# Mutations in a nanobody modelled against an FkbM methyltransferase domain

The nanobody covered a mostly helical patch on a methyltransferase FkbM domain-containing protein from Pseudomonadota. This surface ran from a strand and loop near the N terminus, along a helical stretch, to strands from later in the chain. All structures and binding outcomes described here were predicted by computation, and none was measured.

Target sequence: MFAGNLKPTSREIEVMGIKRKIFGYESDRYFGEIENHIANNTGLITEICCLKSPHVFLDIGANIGGTSLLAAASGAKIIAVEASPRNAELFRHTMKENNIEAELFQCAAGSGPSEVRFSETDFAAGSHVGREGEIAVQVRSIDSIVEDLDLHAVDLVKIDVEGYEAEVLRGAQRTLDHFKPVVVMEFNAYAIAMHTDESPRILADMVLDLAGEFEVDARGGMKVHNRETLESFMYQHMIHGCVNDLIWRPKN

Starting nanobody: DVQLVESGGGLVQPGGSLRLSCAYSGSDVIIIAIDWYRQAPGKERELVAGIPVAGLSSADSTNYADSVKGRFTISRDSAKNTVYLQMNSLKPEDTAVYYCNALAVKGLKLLDYWGQGTQVTVSS

Predicted structure:
């Protein structure tokens, strides 16, 4: 519905006391409410707002650039990956308009060089990898991107790719092992089940293999889960909307 | 809203030590850093030391004013929501009111909050 018939526009937003312009489509409700979408992600906001120069932020599933704008305002170097051609174009305009130097890779993050089907949705944050996708996009691993850029640090990784997270982790093993960044990863059992052949339980197991535990934002503060409490987490996740952000750090 | 409670000030001889505490709490905000400032009579408020209190990615990012490096140590106890300033080898020029400052985020806005202050007096 957005393609071809709509012109991007900009909105002024304030992030960390800095005025920025962000580009999006006028009819996209995600764009129209982007301050709320960013602000509601308390765990991610906390980690981003603690960044400073010369911290390095990997924005995997960068979308139209809202979280990257916030990280740049905190002084971080931005490395972004976005598979949607539509969202990537908006991201580039946003970074250029604000004079932010960011590296953008227009591809899906995954386990190897390959090609996958991808859906661009009317709600910009809903775009995803899936067998029924209308376009093909290239896949690159985080490890290959980090190597190509010869990065000496990775401090925070955001992973929000609407169900393709297990493949992202498979392609990030060397990066995670070497830099041991903090990872904020969307865990969305609905998107995993609907858009992939992956099991949500397998993704949770991968995180526990890497980190031994993870945190979720709960009403009384951050709540920690491990292998022994995983069943309780999965139950609470499923009955409370199937979306959580997991915060974790590789241990070994 | 944010509450800051400083404690641990007092009178001490030159060369002595004190430990300041800042207990912090907030609702509807994310407190990301606690800084200690001081203000001597007739002088401007100056930064002494700062420490991040949120986020795993910044856990080791403490900073100090040049005048206190090697003598003062800032630390945190996240379980108690408390930041400490250990002040060693105190000098008369360290005499000031010491203030706790919280840097916080509400939504996407950056806000400052100040404590009431605690007096530190270094005299023989």
């Amino acid at each position: 519905m957005f393609a071809g018939n709509l012109k991007p526009t900009s909105r002024e937003i304030e992030v960390m006391g800095i005025k920025r312009k962000i580009f999006g489509y006028e009819s996209d409700r995600y764009f129209g409410e982007i301050e709320n979408h960013i602000a509601n992600n308390t765990g991610l906001i906390t980690e981003i707002c603690c960044l400073k120069s010369p911290h390095v932020f990997l924005d995997i599933g960068a979308n139209i650039g809202g979280t990257s704008l916030l990280a740049a305002a905190s002084g971080a170097k931005i490395i972004a990956v976005e598979a949607s051609p539509r969202n990537a174009e908006l991201f580039r305009h946003t970074m250029k308009e604000n004079n932010i130097e960011a590296e953008l890779f227009q591809c899906a993050a995954g386990s190897g060089p390959s090609e996958v089907r991808f859906s661009e949705t009317d709600f910009a944050a809903g775009s995803h990898v899936g067998r029924e996708g209308e376009i093909a996009v290239q896949v690159r691993s985080i490890d290959s991107i980090v190597e190509d850029l010869d990065l000496h640090a990775v401090d925070l990784v955001k992973i929000d790719v609407e169900g393709y997270e297990a493949e992202v982790l498979r392609g990030a093993q060397r990066t995670l092992d070497h830099f041991k960044p903090v990872v904020v990863m969307e865990f969305n059992a609905y998107a995993i089940a609907m858009h992939t052949d992956e099991s949500p339980r397998i993704l949770a197991d991968m995180v526990l293999d890497l980190a031994g535990e993870f945190e979720v934002d709960a009403r009384g503060g951050m709540k920690v889960h491990n292998r022994e409490t995983l069943e309780s987490f999965m139950y609470q996740h499923m009955i409370h909307g199937c979306v959580n952000d997991l915060i974790w750090r590789p241990k070994n | 809203d944010v509450q800051l409670v400083e404690s641990g000030g007092g009178l001490v001889q030159p060369g002595g030590s004190l430990r300041l505490s800042c207990a912090y709490s907030g609702s509807d905000v994310i407190i990301i850093a606690i800084d200690w400032y001081r203000q001597a009579p007739g002088k401007e408020r100056e930064l002494v030391a700062g420490i991040p209190v949120a986020g795993l990615s910044s856990a080791d990012s403490t900073n100090y004013a040049d005048s206190v490096k090697g003598r003062f140590t800032i630390s945190r106890d996240s379980a108690k929501n408390t930041v400490y300033l250990q002040m060693n080898s105190l000098k008369p020029e360290d005499t000031a009111v010491y203030y706790c400052n919280a840097l916080a985020v509400k939504g996407l806005k950056l806000l400052d909050y100040w404590g009431q202050g605690t007096q530190v007096t270094v005299s023989s």

Residues were numbered sequentially along each chain, not by an antibody scheme. In the starting model, the binder's CDR1 residues Ile30 and Ile32 lay against target Thr42, Thr46 and Cys49. CDR2 reached target Glu47, Cys50, Val182 and Ile247, while CDR3 covered Val15, Met16 and part of the helical face. Each mutant was compared with the parent sequence, meaning the best design up to that point.

## Arginine in place of Leu56, valine in place of Leu108

Arginine in place of Leu56 in CDR2, with valine in place of Leu108 in CDR3, gave essentially no change in predicted binding. Arg56 kept the leucine's backbone hydrogen bond to target Glu47 and its packing on Val182 and Ile247, and added salt bridges to Glu47 and Glu215. The shorter Val108 still touched target Val15 and Ile38 and bonded to the Met16 backbone, but no longer reached Glu35 or Ala39. A gain and a loss may have cancelled. The parent sequence was retained.

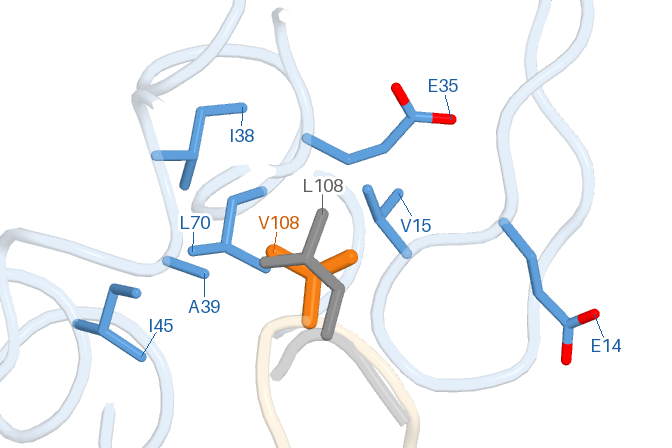
Valine in place of Leu108 near target Val15, Glu35, Ile38 and Ala39, with the old side chain gray, the new one orange and target residues blue. These views use one predicted model apiece and draw its polar contacts as dashes; the text follows the consensus of the predictions, so the two can differ.

## Alanine in place of Ile32, aspartate in place of Leu56

With alanine in place of Ile32 in CDR1 and aspartate in place of Leu56, binding was expected to fall far below that of the parent sequence. The mutant could not be placed reliably on the target. Alanine probably gave up the isoleucine's packing on target Cys49, and aspartate would have brought a negative charge close to Glu47 and Glu215. Either could have been responsible, and both were discarded.

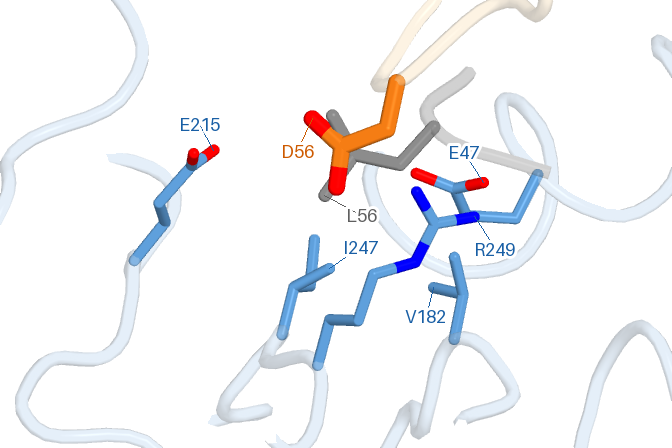
Aspartate in place of Leu56, laid onto the parent pose near target Glu47, Val182, Glu215 and Ile247.

## Glutamate in place of Ser57, serine in place of Val105

Glutamate in place of Ser57 in CDR2, with serine in place of Val105 in CDR3, seemed to hurt predicted binding severely. No dependable binding orientation emerged. Ser57 had touched target Val182 and made a backbone hydrogen bond to Glu47, so a glutamate there would have faced acidic neighbours. Serine at 105 also removed a nonpolar group from target Cys49. These possible costs could not be separated, and neither mutation was kept.

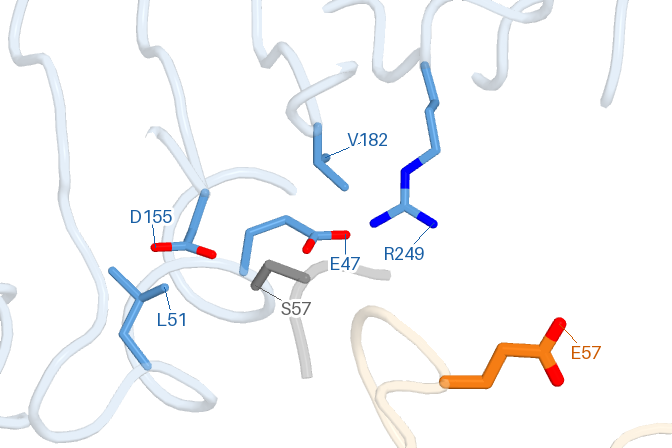
Glutamate in place of Ser57, laid onto the parent pose near target Glu47, Asp155 and Val182.

## Arginine in place of Leu56

Binding was evaluated for arginine in place of Leu56 alone, which helped in the prediction. The arginine's long aliphatic stem preserved packing on target Val182 and Ile247, while its charged tip formed salt bridges with Glu47 and Glu215. Its backbone hydrogen-bonded to Arg249 as well as Glu47. Arginine thus appeared to suit a site that was both hydrophobic and acidic. The result also implied that Val108 had offset this gain in the first mutant. The Arg56 mutant became the parent sequence.

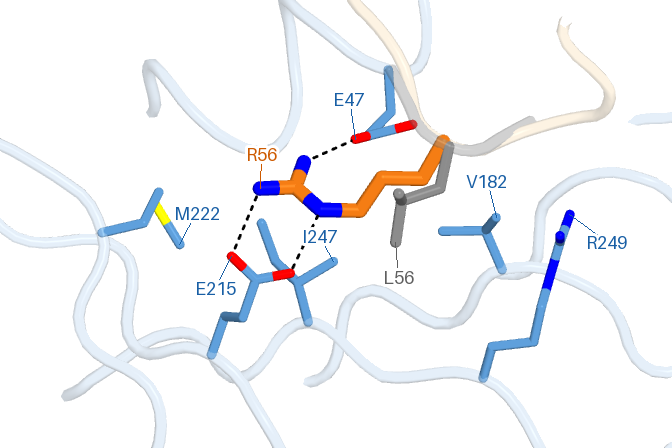
Arginine in place of Leu56 among target Glu47, Val182, Glu215, Ile247 and Arg249.

## Asparagine in place of Asp28

Asparagine in place of Asp28 in CDR1 left predicted binding about the same. Neither residue made a persistent contact with the target, which probably explains why removing the charge mattered so little. Asp28 was retained.

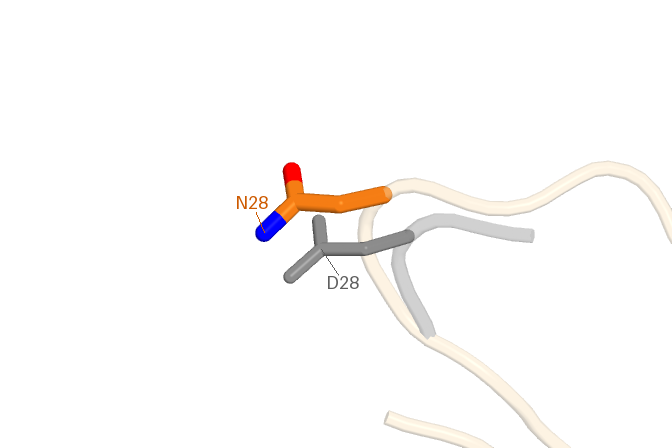
Asparagine in place of Asp28, with no target residue near enough to be drawn.

## Arginine in place of Ser57, threonine in place of Lys109

Once arginine was in place of Ser57 and threonine in place of Lys109 in CDR3, binding was expected to decrease. In the current parent sequence, Ser57 hydrogen-bonded to the backbone of target Asp155. Arg57 merely rested against that residue and formed no salt bridge. Thr109 lost the lysine's faint contact with target Glu14, and binder Ile30 no longer packed on Ile45. The decline could not be assigned to one mutation, and both were dropped.

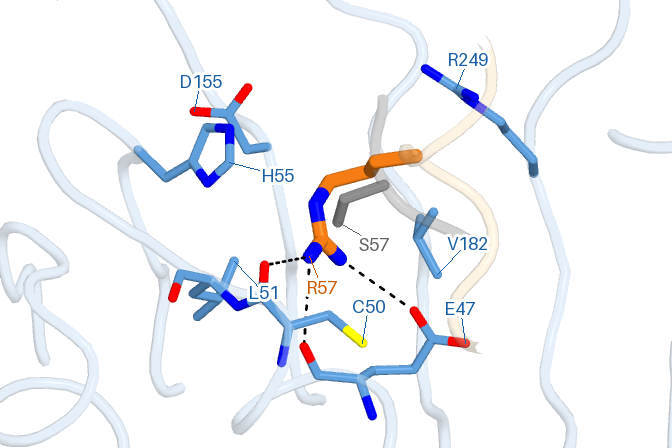
Arginine in place of Ser57 near target Glu47, His55, Asp155 and Val182.

## Proline in place of Gly55

Proline in place of Gly55 in CDR2 appeared to do great harm to predicted binding. The glycine had only grazed target Thr46, Glu47 and Cys50, yet the mutant had no trustworthy pose. Proline restricts backbone angles and lacks an amide hydrogen, so it may have distorted the loop that presented Arg56. Gly55 stayed.

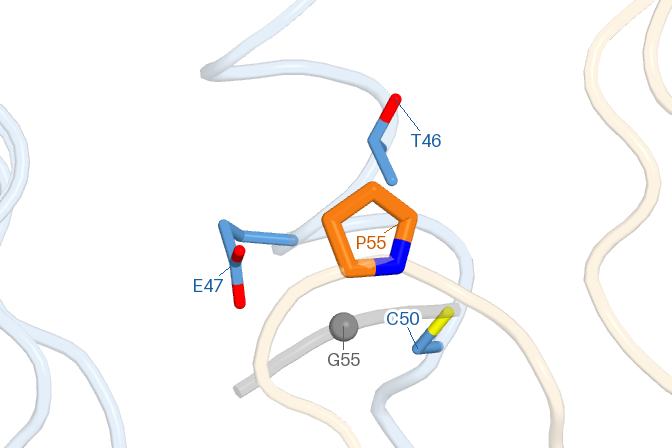
Proline in place of Gly55, laid onto the parent pose beside target Thr46, Glu47 and Cys50.

## Tyrosine in place of Ser58, serine in place of Gly107

Tyrosine in place of Ser58 in CDR2, tested with serine in place of Gly107 in CDR3, hurt computed binding. Ser58 had only brushed target Arg249, whereas Tyr58 packed on Cys50, Leu51 and His55 and hydrogen-bonded to the Glu47 backbone. Binder Ser61 also gained a hydrogen bond to target Lys52. Ser107 kept the glycine's light contact with target Ala39 but not that with Ile45. These mostly richer contacts did not explain the outcome, and the parent sequence stood.

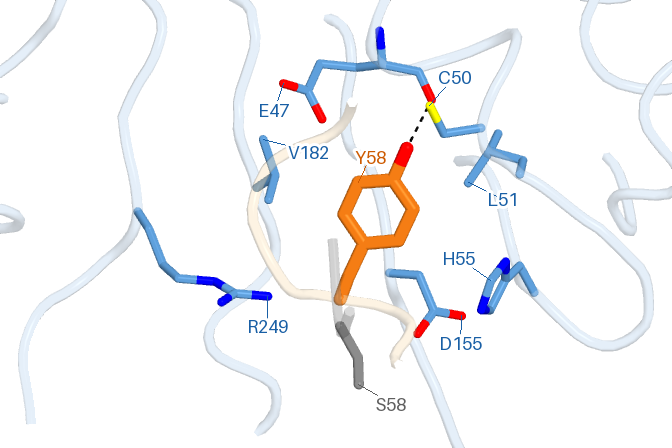
Tyrosine in place of Ser58 near target Glu47, Cys50, Leu51 and His55.

## Alanine in place of Gly107, glutamine in place of Leu108

Alanine in place of Gly107, with glutamine in place of Leu108, gave a far worse predicted binder. Its position on the target was uncertain. Leu108 had packed among target Val15, Glu35, Ile38, Ala39 and Leu70, a largely nonpolar pocket that would probably accommodate an amide poorly. Loss of the neighbouring glycine may also have strained the loop. Neither mutation was carried forward.

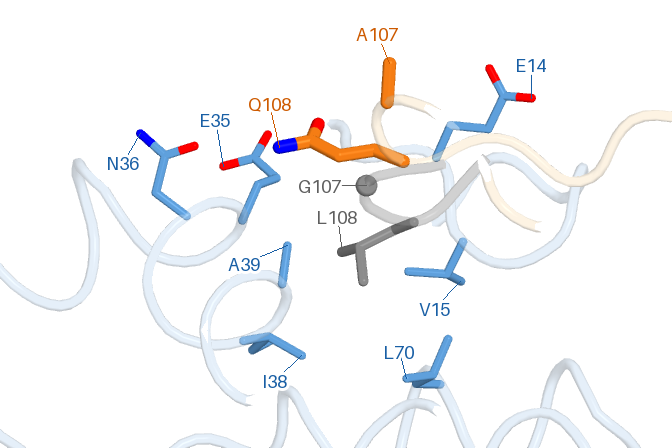
Alanine in place of Gly107 and glutamine in place of Leu108, laid onto the parent pose near target Val15, Ile38, Ala39 and Leu70.

## Leucine in place of Ile32, isoleucine in place of Ser57

With leucine in place of Ile32 and isoleucine in place of Ser57, binding was expected to increase. Leu32 kept contact with target Cys49 but lost Cys50. Ile57 traded the serine's hydrogen bond for packing on target His55, Asp155, Leu156 and Val182, and binder Ser58 gained a hydrogen bond to His55. Better filling of this partly hydrophobic recess was a plausible cause, although neither mutation was tested alone. Both entered the parent sequence.

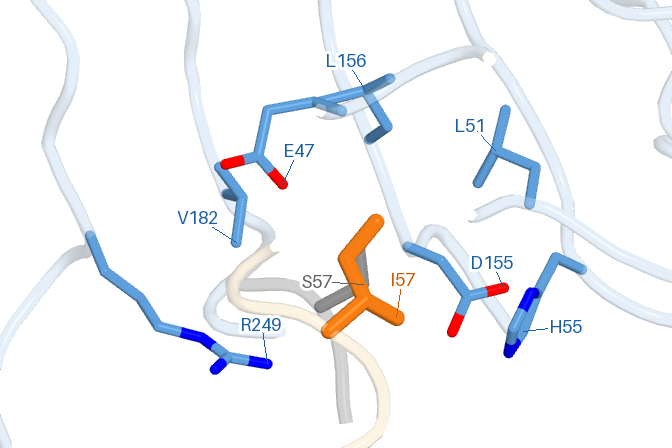
Isoleucine in place of Ser57 near target His55, Asp155, Leu156 and Val182.

## Methionine in place of Ile57

Methionine in place of Ile57 seemed to hurt predicted binding. It still touched target Asp155 and Val182 but exchanged His55 and Leu156 for Glu47, Cys50 and Leu51. The hydrogen bond from binder Ser58 to target His55 disappeared. Hydrophobicity alone was apparently insufficient, and the compact, branched isoleucine probably fitted better. Ile57 was retained.

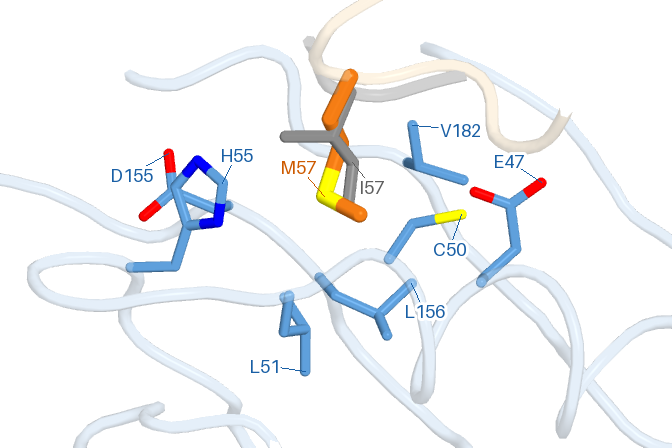
Methionine in place of Ile57 near target Glu47, Leu51, His55, Asp155 and Val182.

## Leucine in place of Ile57, glutamate in place of Leu108

Binding was modelled for leucine in place of Ile57 with glutamate in place of Leu108, which hurt it badly. No convincing complex was obtained. Glutamate would have put a charge into the pocket lined by target Val15, Ile38 and Ala39, next to the acidic Glu35. That seemed the likelier cause, but a poor fit of Leu57 against target His55 and Leu156 could not be excluded. Both mutations were discarded.

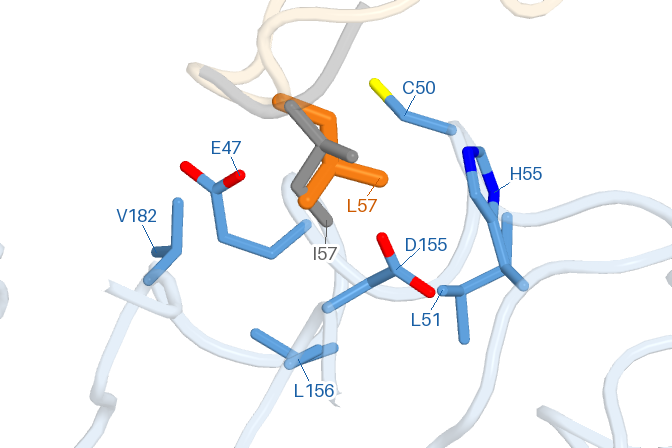
Leucine in place of Ile57, laid onto the parent pose near target His55, Asp155, Leu156 and Val182.

## Serine in place of Gly55

Serine in place of Gly55 gave a worse predicted binder. Where the glycine had made only glancing contacts, Ser55 hydrogen-bonded to target Glu47 and packed on Cys50, which binder Leu32 now also touched. These additions did not account for the decline. Together with the proline result, it suggested that the loop needed a backbone shape that glycine adopts most easily. The parent sequence was unchanged.

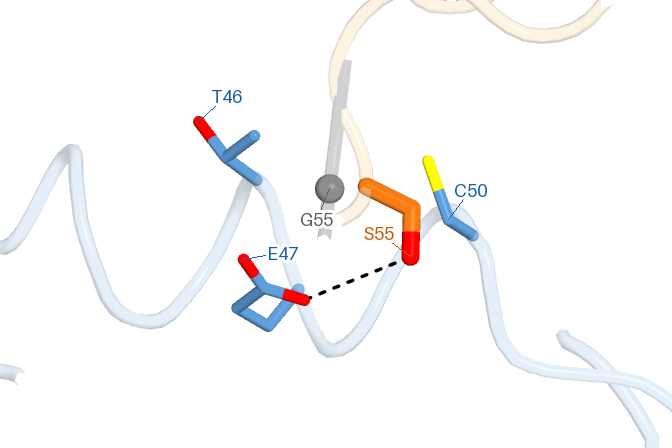
Serine in place of Gly55 beside target Thr46, Glu47 and Cys50.

## Lysine in place of Gly55, glycine in place of Ser58

With lysine in place of Gly55 and glycine in place of Ser58, binding was expected to drop sharply. Lys55 only skimmed target Thr46 and Glu47 and made no salt bridge. Gly58 lost the serine's hydrogen bond to target His55, and binder Arg56 lost its backbone bond to Glu47. The pattern suggested a disturbed CDR2, to which either mutation could have contributed. Neither was kept.

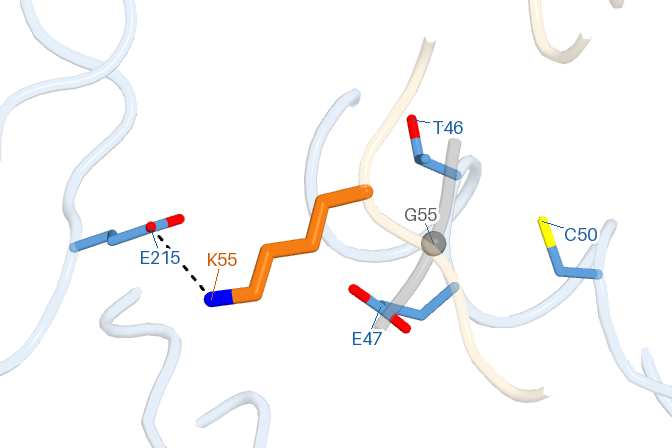
Lysine in place of Gly55 near target Thr46, Glu47, Cys50 and Glu215.

## Proline in place of Ala54, phenylalanine in place of Leu110

Proline in place of Ala54 in CDR2, with phenylalanine in place of Leu110 in CDR3, appeared to damage predicted binding severely. The mutant lacked a well-defined pose. Ala54 had lightly touched target Thr46 and Cys50, and Leu110 had packed on Met16. Proline may have constrained CDR2, or the aromatic ring may have fitted poorly against Met16. The parent sequence was retained.

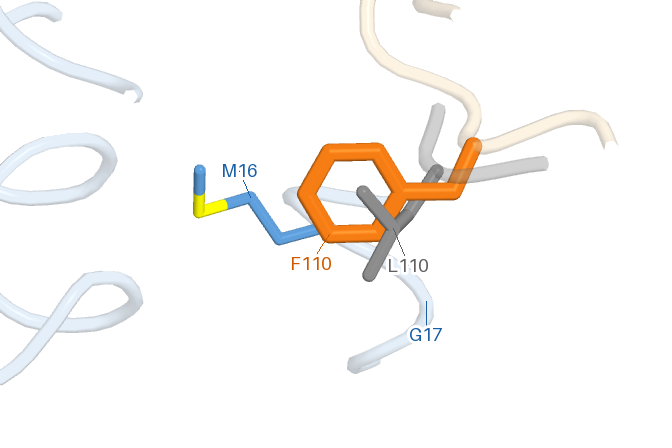
Phenylalanine in place of Leu110, laid onto the parent pose near target Met16 and Gly17.

## Arginine in place of Leu103, tyrosine in place of Leu111

Binding was evaluated for arginine in place of Leu103 with tyrosine in place of Leu111, both in CDR3, and the pair helped in the prediction. Neither position held a steady contact with the target before or after, so contacts offered no explanation. An indirect effect on the shape of CDR3 was possible. Both mutations were carried forward.

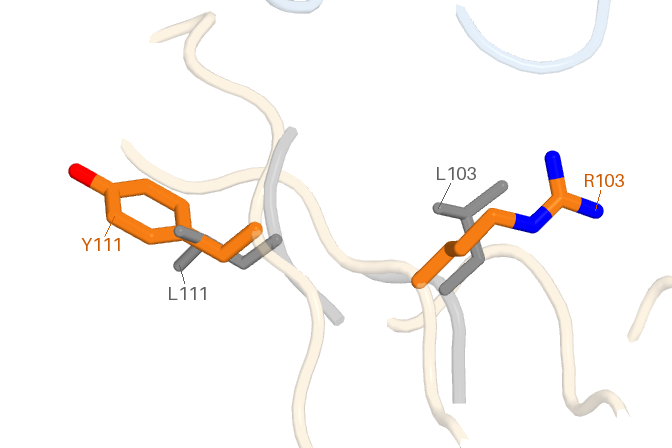
Arginine in place of Leu103 and tyrosine in place of Leu111, with no target residue near enough to be drawn.

## The final design

The best design overall carried Leu32, Arg56, Ile57, Arg103 and Tyr111. It was predicted to bind far better than the starting nanobody, and its interface was modelled with confidence.

Final nanobody: DVQLVESGGGLVQPGGSLRLSCAYSGSDVIILAIDWYRQAPGKERELVAGIPVAGRISADSTNYADSVKGRFTISRDSAKNTVYLQMNSLKPEDTAVYYCNARAVKGLKLYDYWGQGTQVTVSS

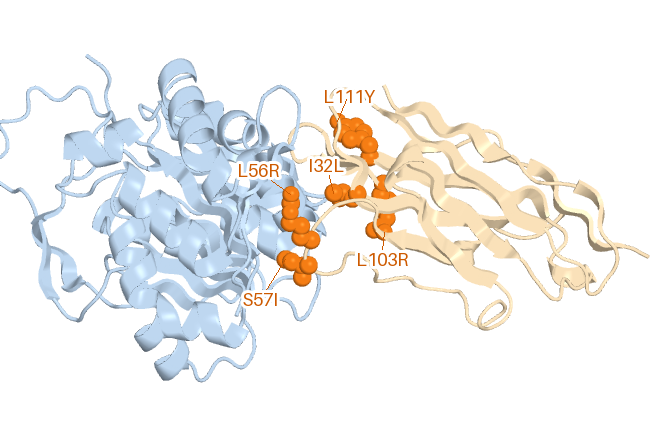
The final complex, with the target pale blue, the binder pale orange and side chains that differ from the start shown as orange spheres.

## What the predictions favored

In CDR2, the predictions favored arginine at binder position 56, pairing with target Glu47 and Glu215 while packing on Val182 and Ile247. At 57 they favored isoleucine against target His55, Leu156 and Val182. Glycine was preferred at 55, and the final model had serines at 58 and 61 hydrogen-bonding to target His55 and Lys52.

The other main anchor was binder Leu108, which filled the pocket at target Val15, Ile38 and Ala39 and made a backbone hydrogen bond with Met16. Aliphatic residues at binder positions 30, 32, 105 and 110 covered the target's helical face and Met16, while Lys109 rested on Glu14. Arg103 and Tyr111 were favored as a pair without direct contact.

The predictions argued against replacing Gly55 or putting methionine at 57. Paired mutations also cautioned, less conclusively, against acidic residues at 56 or 57, shorter or polar residues at 108, and proline at 54. Added contacts did not by themselves ensure better predicted binding.